Engineer: An isoleucine on a helix, with lysines to one side and acidic residues to the other, marks this site on the plasmid stabilization system protein ParE from Mucilaginibacter.

The target sequence is: MAKRRSLKIIILPTAQQDLREIVSFIAKDSPAYAKREKLLIIEIIDKLGYFPELGTIFNYKNVNARKFPFRSYLIIYRLIDDSLMEILSIHHHARSFSNNPALDTDDE

The starting minibinder, 75 residues long, is: MSPEEREALRIARAYFEDGNPEPELMDREELRRFLRAAKRAADRLIREGSIQGLYADVLYDDARDYYEELLEEAQ

How do they meet?

Analyst: Every structure and binding outcome here is computed, not measured. That isoleucine is the target's I42, and I51, L54 and Y55 of binder helix 3 gather around it. Further along, binder aspartates pair with target K35 and K38.

Engineer: Taking that design as the reference, what does the swap I46L do?

Analyst: Binder I46, in helix 2, hydrogen-bonds through its backbone to target Q16. The variant ranks better and becomes the reference. Leucine makes the same bond, so the contacts don't explain the gain, though leucine generally suits a helix better.

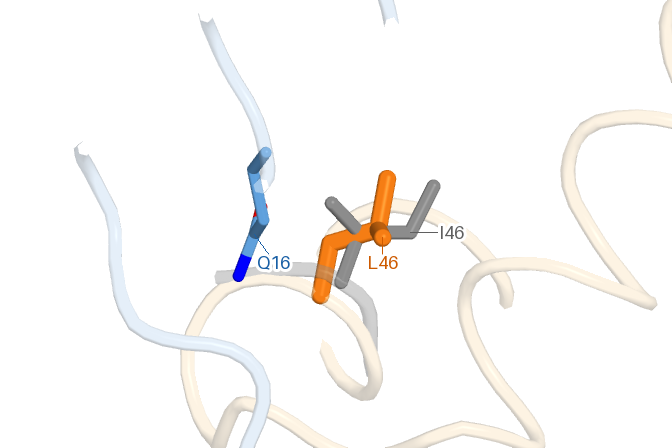
I46L beside target Q16, with the old side chain gray, the new one orange and target residues blue. Each close-up shows one of several predicted models, with close polar atoms joined by dashes; the discussion ignores those that don't recur across predictions.

Engineer: What about G49W?

Analyst: This loop glycine shares a backbone hydrogen bond with I11 on the target's strand. Predicted affinity falls sharply. No reliable pose emerges, perhaps because the loop needs glycine's flexibility and small size to approach the strand.

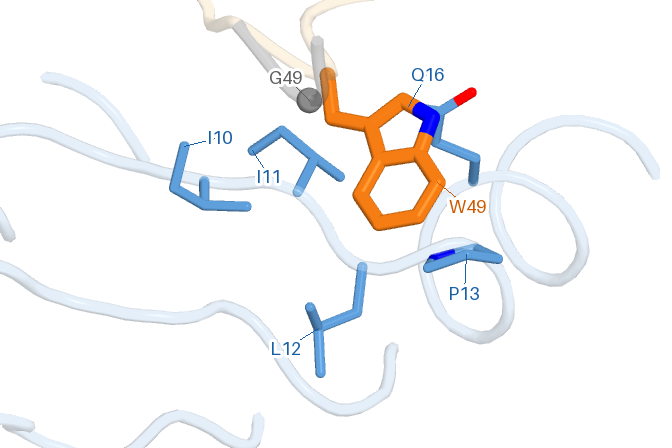
G49W with target I10, I11, L12, P13 and Q16.

Engineer: And L54V?

Analyst: Binder L54 nestles among target I11, L19 and I42. Predicted binding is far weaker, and the binder's placement becomes uncertain. Valine is shorter and branches near the backbone, so it probably cannot fill that hydrophobic patch.

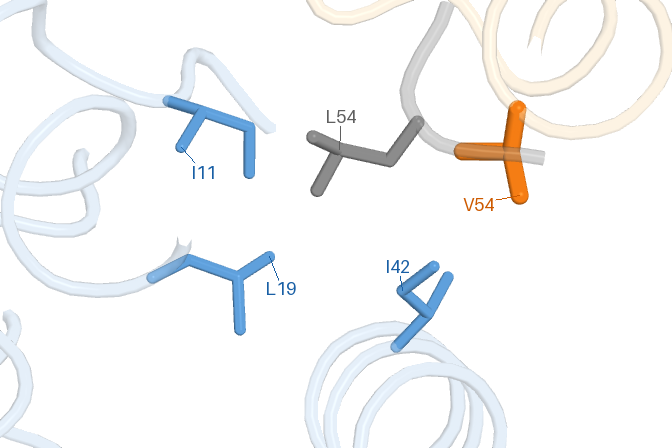
L54V overlaid on the reference pose, with target I11, L19 and I42.

Engineer: How do A38L, V58A, D62E and E68R fare together?

Analyst: Binder V58 rests against target K38, and D62 forms a salt bridge with target K35. The other two have no lasting target contact. The variant ranks about the same, so the reference stays. A58 still meets target K38, E62 only grazes K35, and binder L46 gains packing against target Q16. Small gains and losses may cancel.

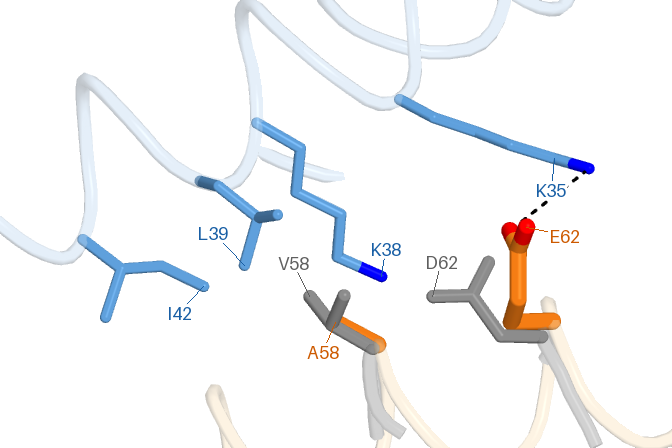
V58A and D62E with target K35, K38, L39 and I42.

Engineer: What happens with E24L, E48K, Y66R and E73A?

Analyst: Of these, only E48 in helix 2 reaches the target, brushing its I10. Computed binding goes up, and all four swaps enter the reference. K48 remains marginal, but binder F16 now lies against target L39, and binder L46 against target Q16. Reducing the binder's negative charge may help indirectly, though no single swap can take credit.

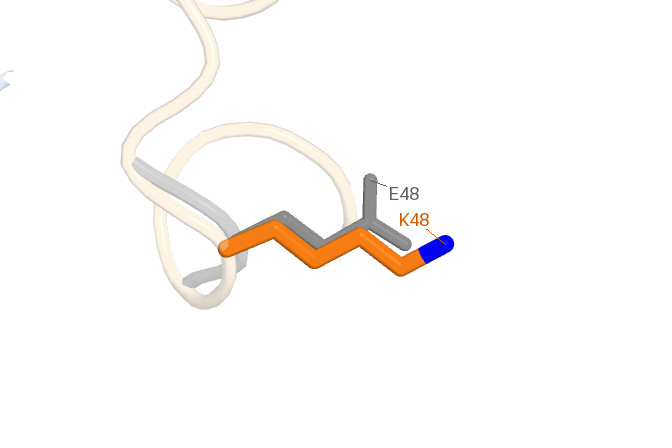
E48K, with no target residue near enough to be drawn.

Engineer: Suppose we combine L46I, G49M, S50M and L54T.

Analyst: Binder L46 meets target Q16, G49 bonds to target I11, S50 skims target I9, and L54 fills the hydrophobic patch. This set is expected to hurt badly, and it yields no dependable pose. Changes at 49 and 54 each rank poorly alone, making those the likely causes.

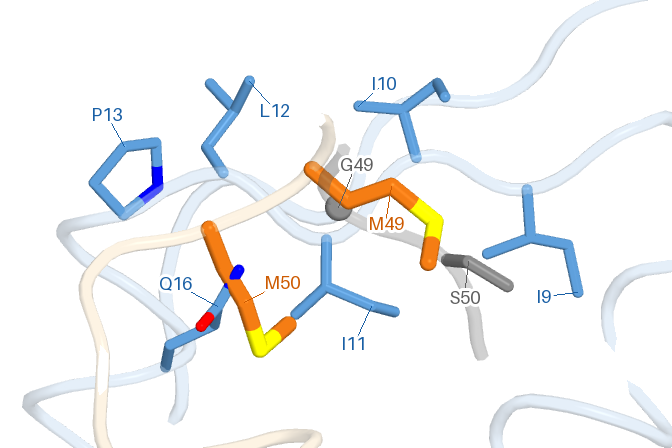
G49M and S50M overlaid on the reference pose, with target I9 through P13 and Q16.

Engineer: What of K39R, D57S and D62E?

Analyst: Binder K39 has no steady partner on the target, while D57 and D62 pair with target K38 and K35. Predicted affinity is essentially unchanged, and the reference stands. S57 hydrogen-bonds to K38, perhaps standing in for the salt bridge. E62 hardly reaches K35, and binder F16 loses target L39.

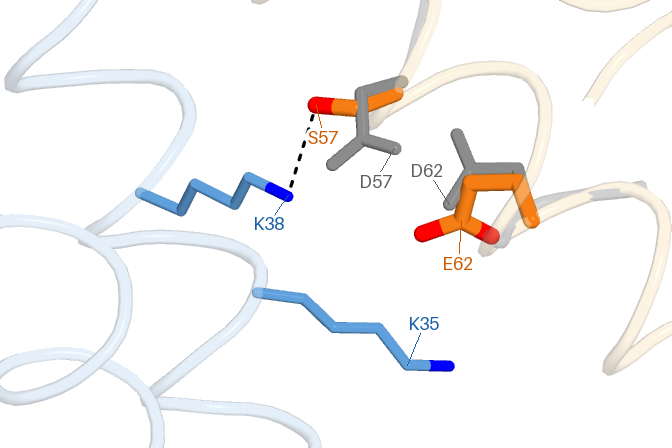
D57S and D62E with target K35 and K38.

Engineer: And L46E alone?

Analyst: Binder L46 both packs against target Q16 and bonds to it through the backbone. The variant ranks worse. Glutamate keeps the bond but loses the packing, suggesting that a nonpolar side chain suits this spot better than a charge.

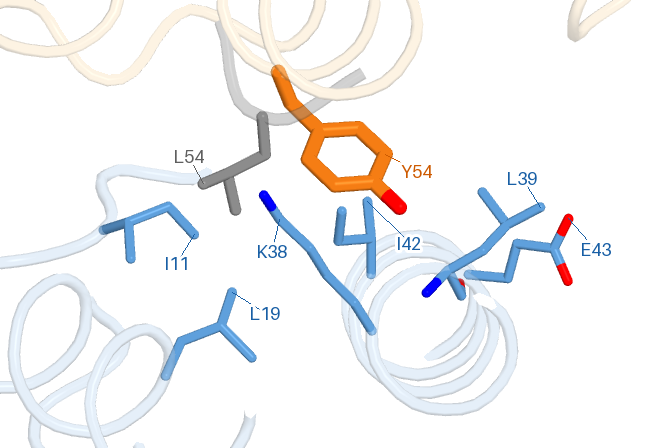
L46E beside target Q16.

Engineer: How about K48W, L54Y, D61W and D62E?

Analyst: Binder K48 brushes target I10, L54 occupies its patch, and D61 and D62 form salt bridges with target K38 and K35. Computed binding goes down steeply. The complex has no trustworthy arrangement. Tyrosine may be too large for the patch, and tryptophan at 61 removes a charge pair, but their effects can't be separated.

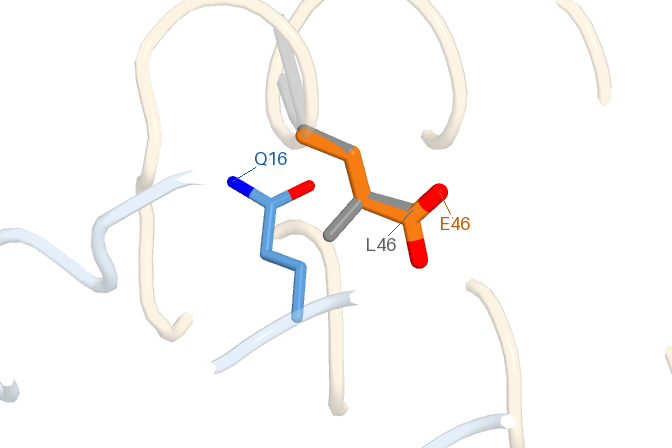
L46E beside target Q16.

Engineer: What do F16M, L46I, L54I and D61V give?

Analyst: Binder F16, in helix 1, leans on target L39, and binder L46 on target Q16. L54 sits in the patch, and D61 pairs with target K38. The variant ranks far worse, with no clear docking. Isoleucine is the same size as leucine, so shape may matter at 54, although the other swaps could be responsible.

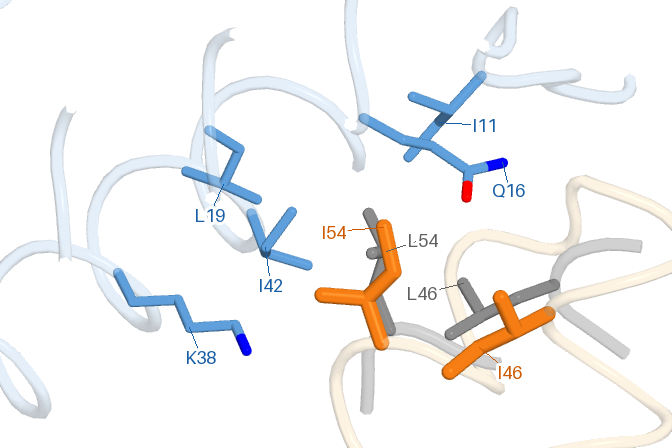
L54I and L46I with target I11, Q16, L19, K38 and I42.

Engineer: And A38L, K39R and D62E?

Analyst: Binder A38 and K39, in helix 2, make no steady target contact, while D62 pairs with target K35. Predicted affinity rises greatly, and this becomes the reference. None of the new side chains holds on to the target, so the contacts offer no explanation. Helix 2 might support the fold better. Each swap also appears in an earlier neutral variant, so the credit belongs to the combination.

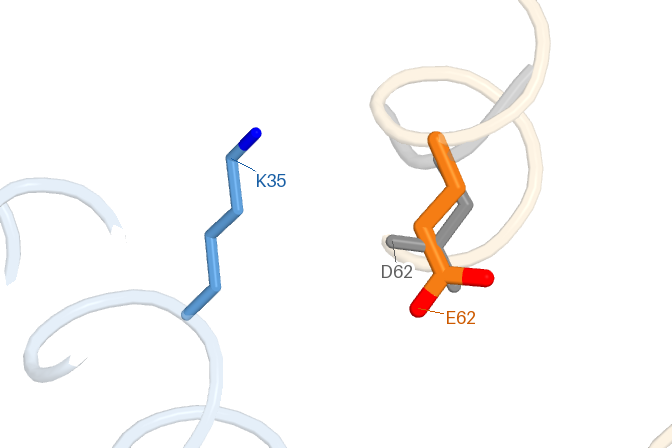
D62E with target K35.

Engineer: What follows from R44K, V58A and R64L?

Analyst: Only V58 has a steady target contact, with K38. Computed binding stays about level, and the swaps are not kept. A58 lightly touches target K38 and I42, while binder K44 and L64 find no partner. Valine's extra bulk seems dispensable here.

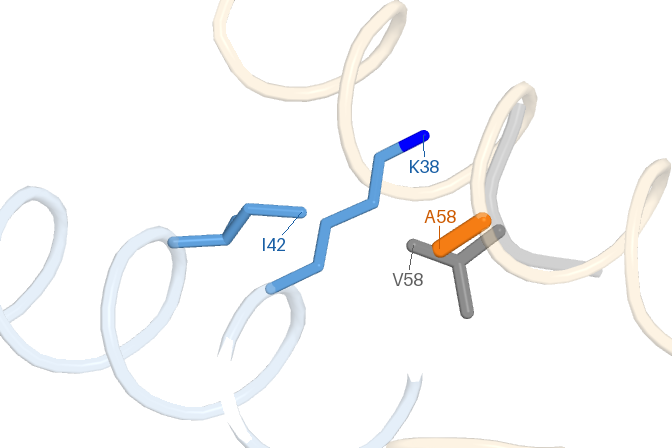
V58A with target K38 and I42.

Engineer: Consider F16W, K48R, Y55I and D61E.

Analyst: Binder Y55 spreads over target L39, I42, E43 and D46, and hydrogen-bonds to that aspartate. Binder F16, K48 and D61 meet target L39, I10 and K38 respectively, K48 only faintly. Predicted binding is much weaker. I55 merely grazes I42, whereas W16 covers L39 and I42, and R48 and E61 keep the old contacts. Binder V58 and E62 even gain packing with target L39 and K35. Losing the tyrosine's ring and hydroxyl is therefore the likeliest cause, though it isn't isolated.

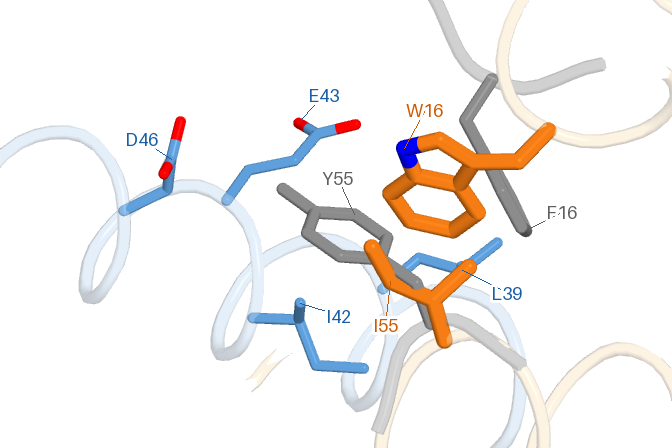
Y55I and F16W with target L39, I42, E43 and D46.

Engineer: What does D65W do?

Analyst: Binder D65, in helix 3, forms a salt bridge with target K35. The swap is expected to hurt. Tryptophan finds no stable target contact, so the charge pair is apparently lost with nothing in return.

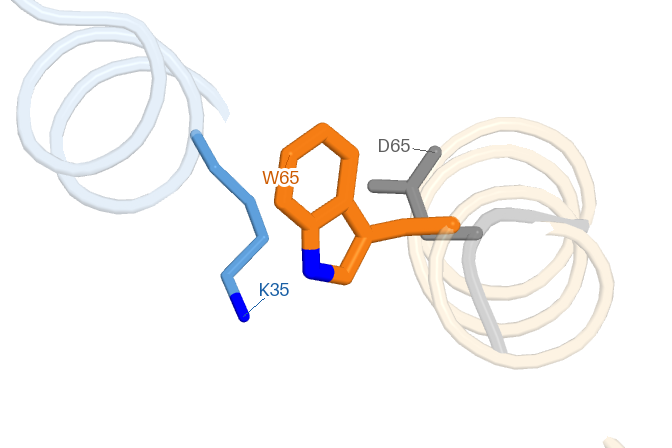
D65W with target K35.

Engineer: How do F16W, I51Y, L54I and Y55L compare?

Analyst: Binder I51 lies against target I42, I45 and D46. L54 and Y55 also enclose I42, and binder F16 touches target L39. Predicted affinity falls a long way, and the binder cannot be placed with confidence. Reshaping all three side chains around I42 probably spoils their joint fit.

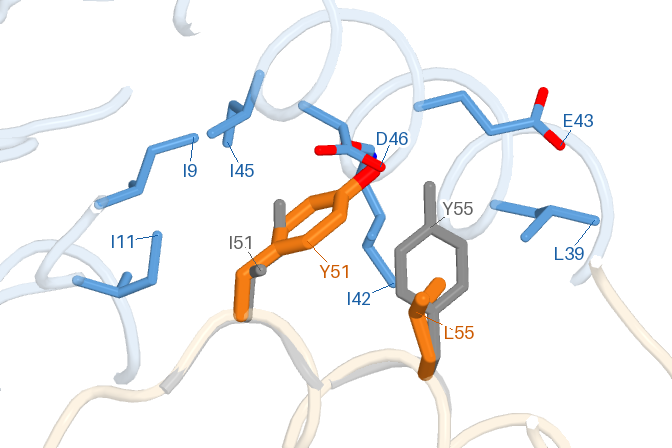
I51Y and Y55L overlaid on the reference pose, with target residues including L39, I42, I45 and D46.

Engineer: And K48Y, I51F, L54V and D65P?

Analyst: Binder K48 skims target I10, I51 and L54 flank target I42, and D65 pairs with target K35. This ranks far worse, without a credible pose. L54V is damaging alone and may suffice, while proline removes the charge and could distort helix 3.

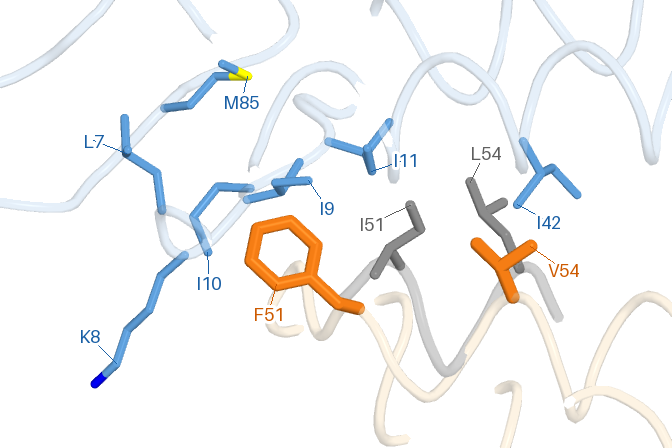
I51F and L54V overlaid on the reference pose, with target residues including I9, I10, I11 and I42.

Engineer: What about F16G, L46V, L54V and Y55I?

Analyst: Binder F16 touches target L39, the backbone of L46 bonds to target Q16, and L54 and Y55 cover the surface around target I42. Computed binding goes down heavily. No settled complex appears, plausibly because every swap shrinks a side chain and leaves less to bury against the target.

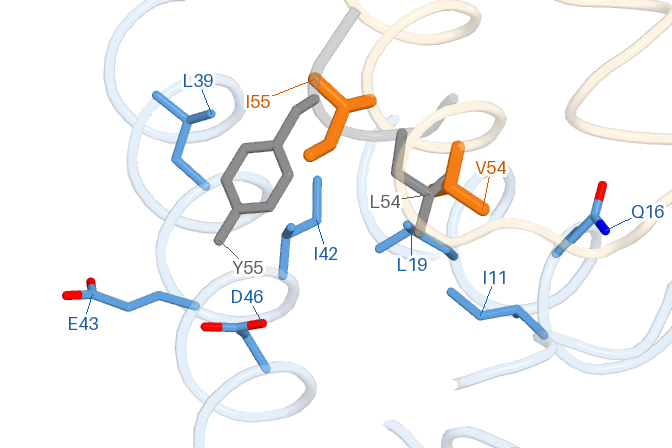
L54V and Y55I with target residues including I11, L19, L39, I42 and D46.

Engineer: Which design is best overall?

Analyst: The one carrying E24L, A38L, K39R, I46L, E48K, D62E, Y66R and E73A. It ranks far better than the start, and its predicted interface is confident.

Its sequence is: MSPEEREALRIARAYFEDGNPEPLLMDREELRRFLRALRRAADRLLRKGSIQGLYADVLYDEARDRYEELLEAAQ

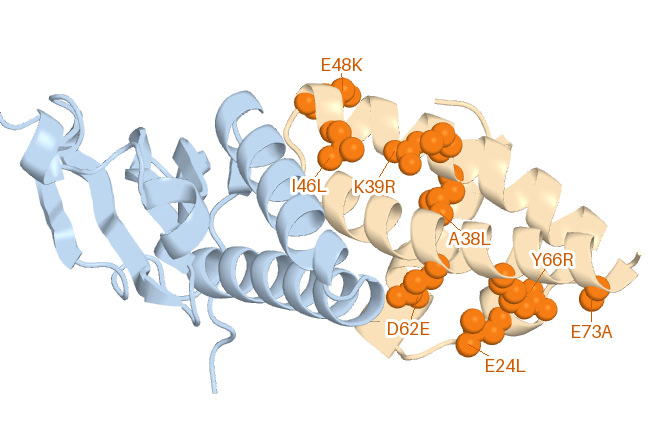
The whole final complex, with the target pale blue, the binder pale orange and side chains that differ from the start as orange spheres.

Engineer: So what does this target want from a binder?

Analyst: The predictions favor glycine at binder position 49, bonded to the target's strand, and leucine at 54, among target I11, L19 and I42. Single swaps support both. They also favor tyrosine at 55, reaching target D46, and retain isoleucine at 51 and phenylalanine at 16, though that evidence comes from combined swaps. Leucine is preferred at binder 46, and aspartate at 65 opposite target K35. Binder D57 and D61 pair with target K38, while 57, 58 and 62 appear tolerant of change.

The changes to avoid are bulk at 49, a shorter or differently shaped side chain at 54, loss of the ring at 55, an acid at 46 and loss of the charge at 65. With that core intact, swaps away from the interface can still raise predicted affinity.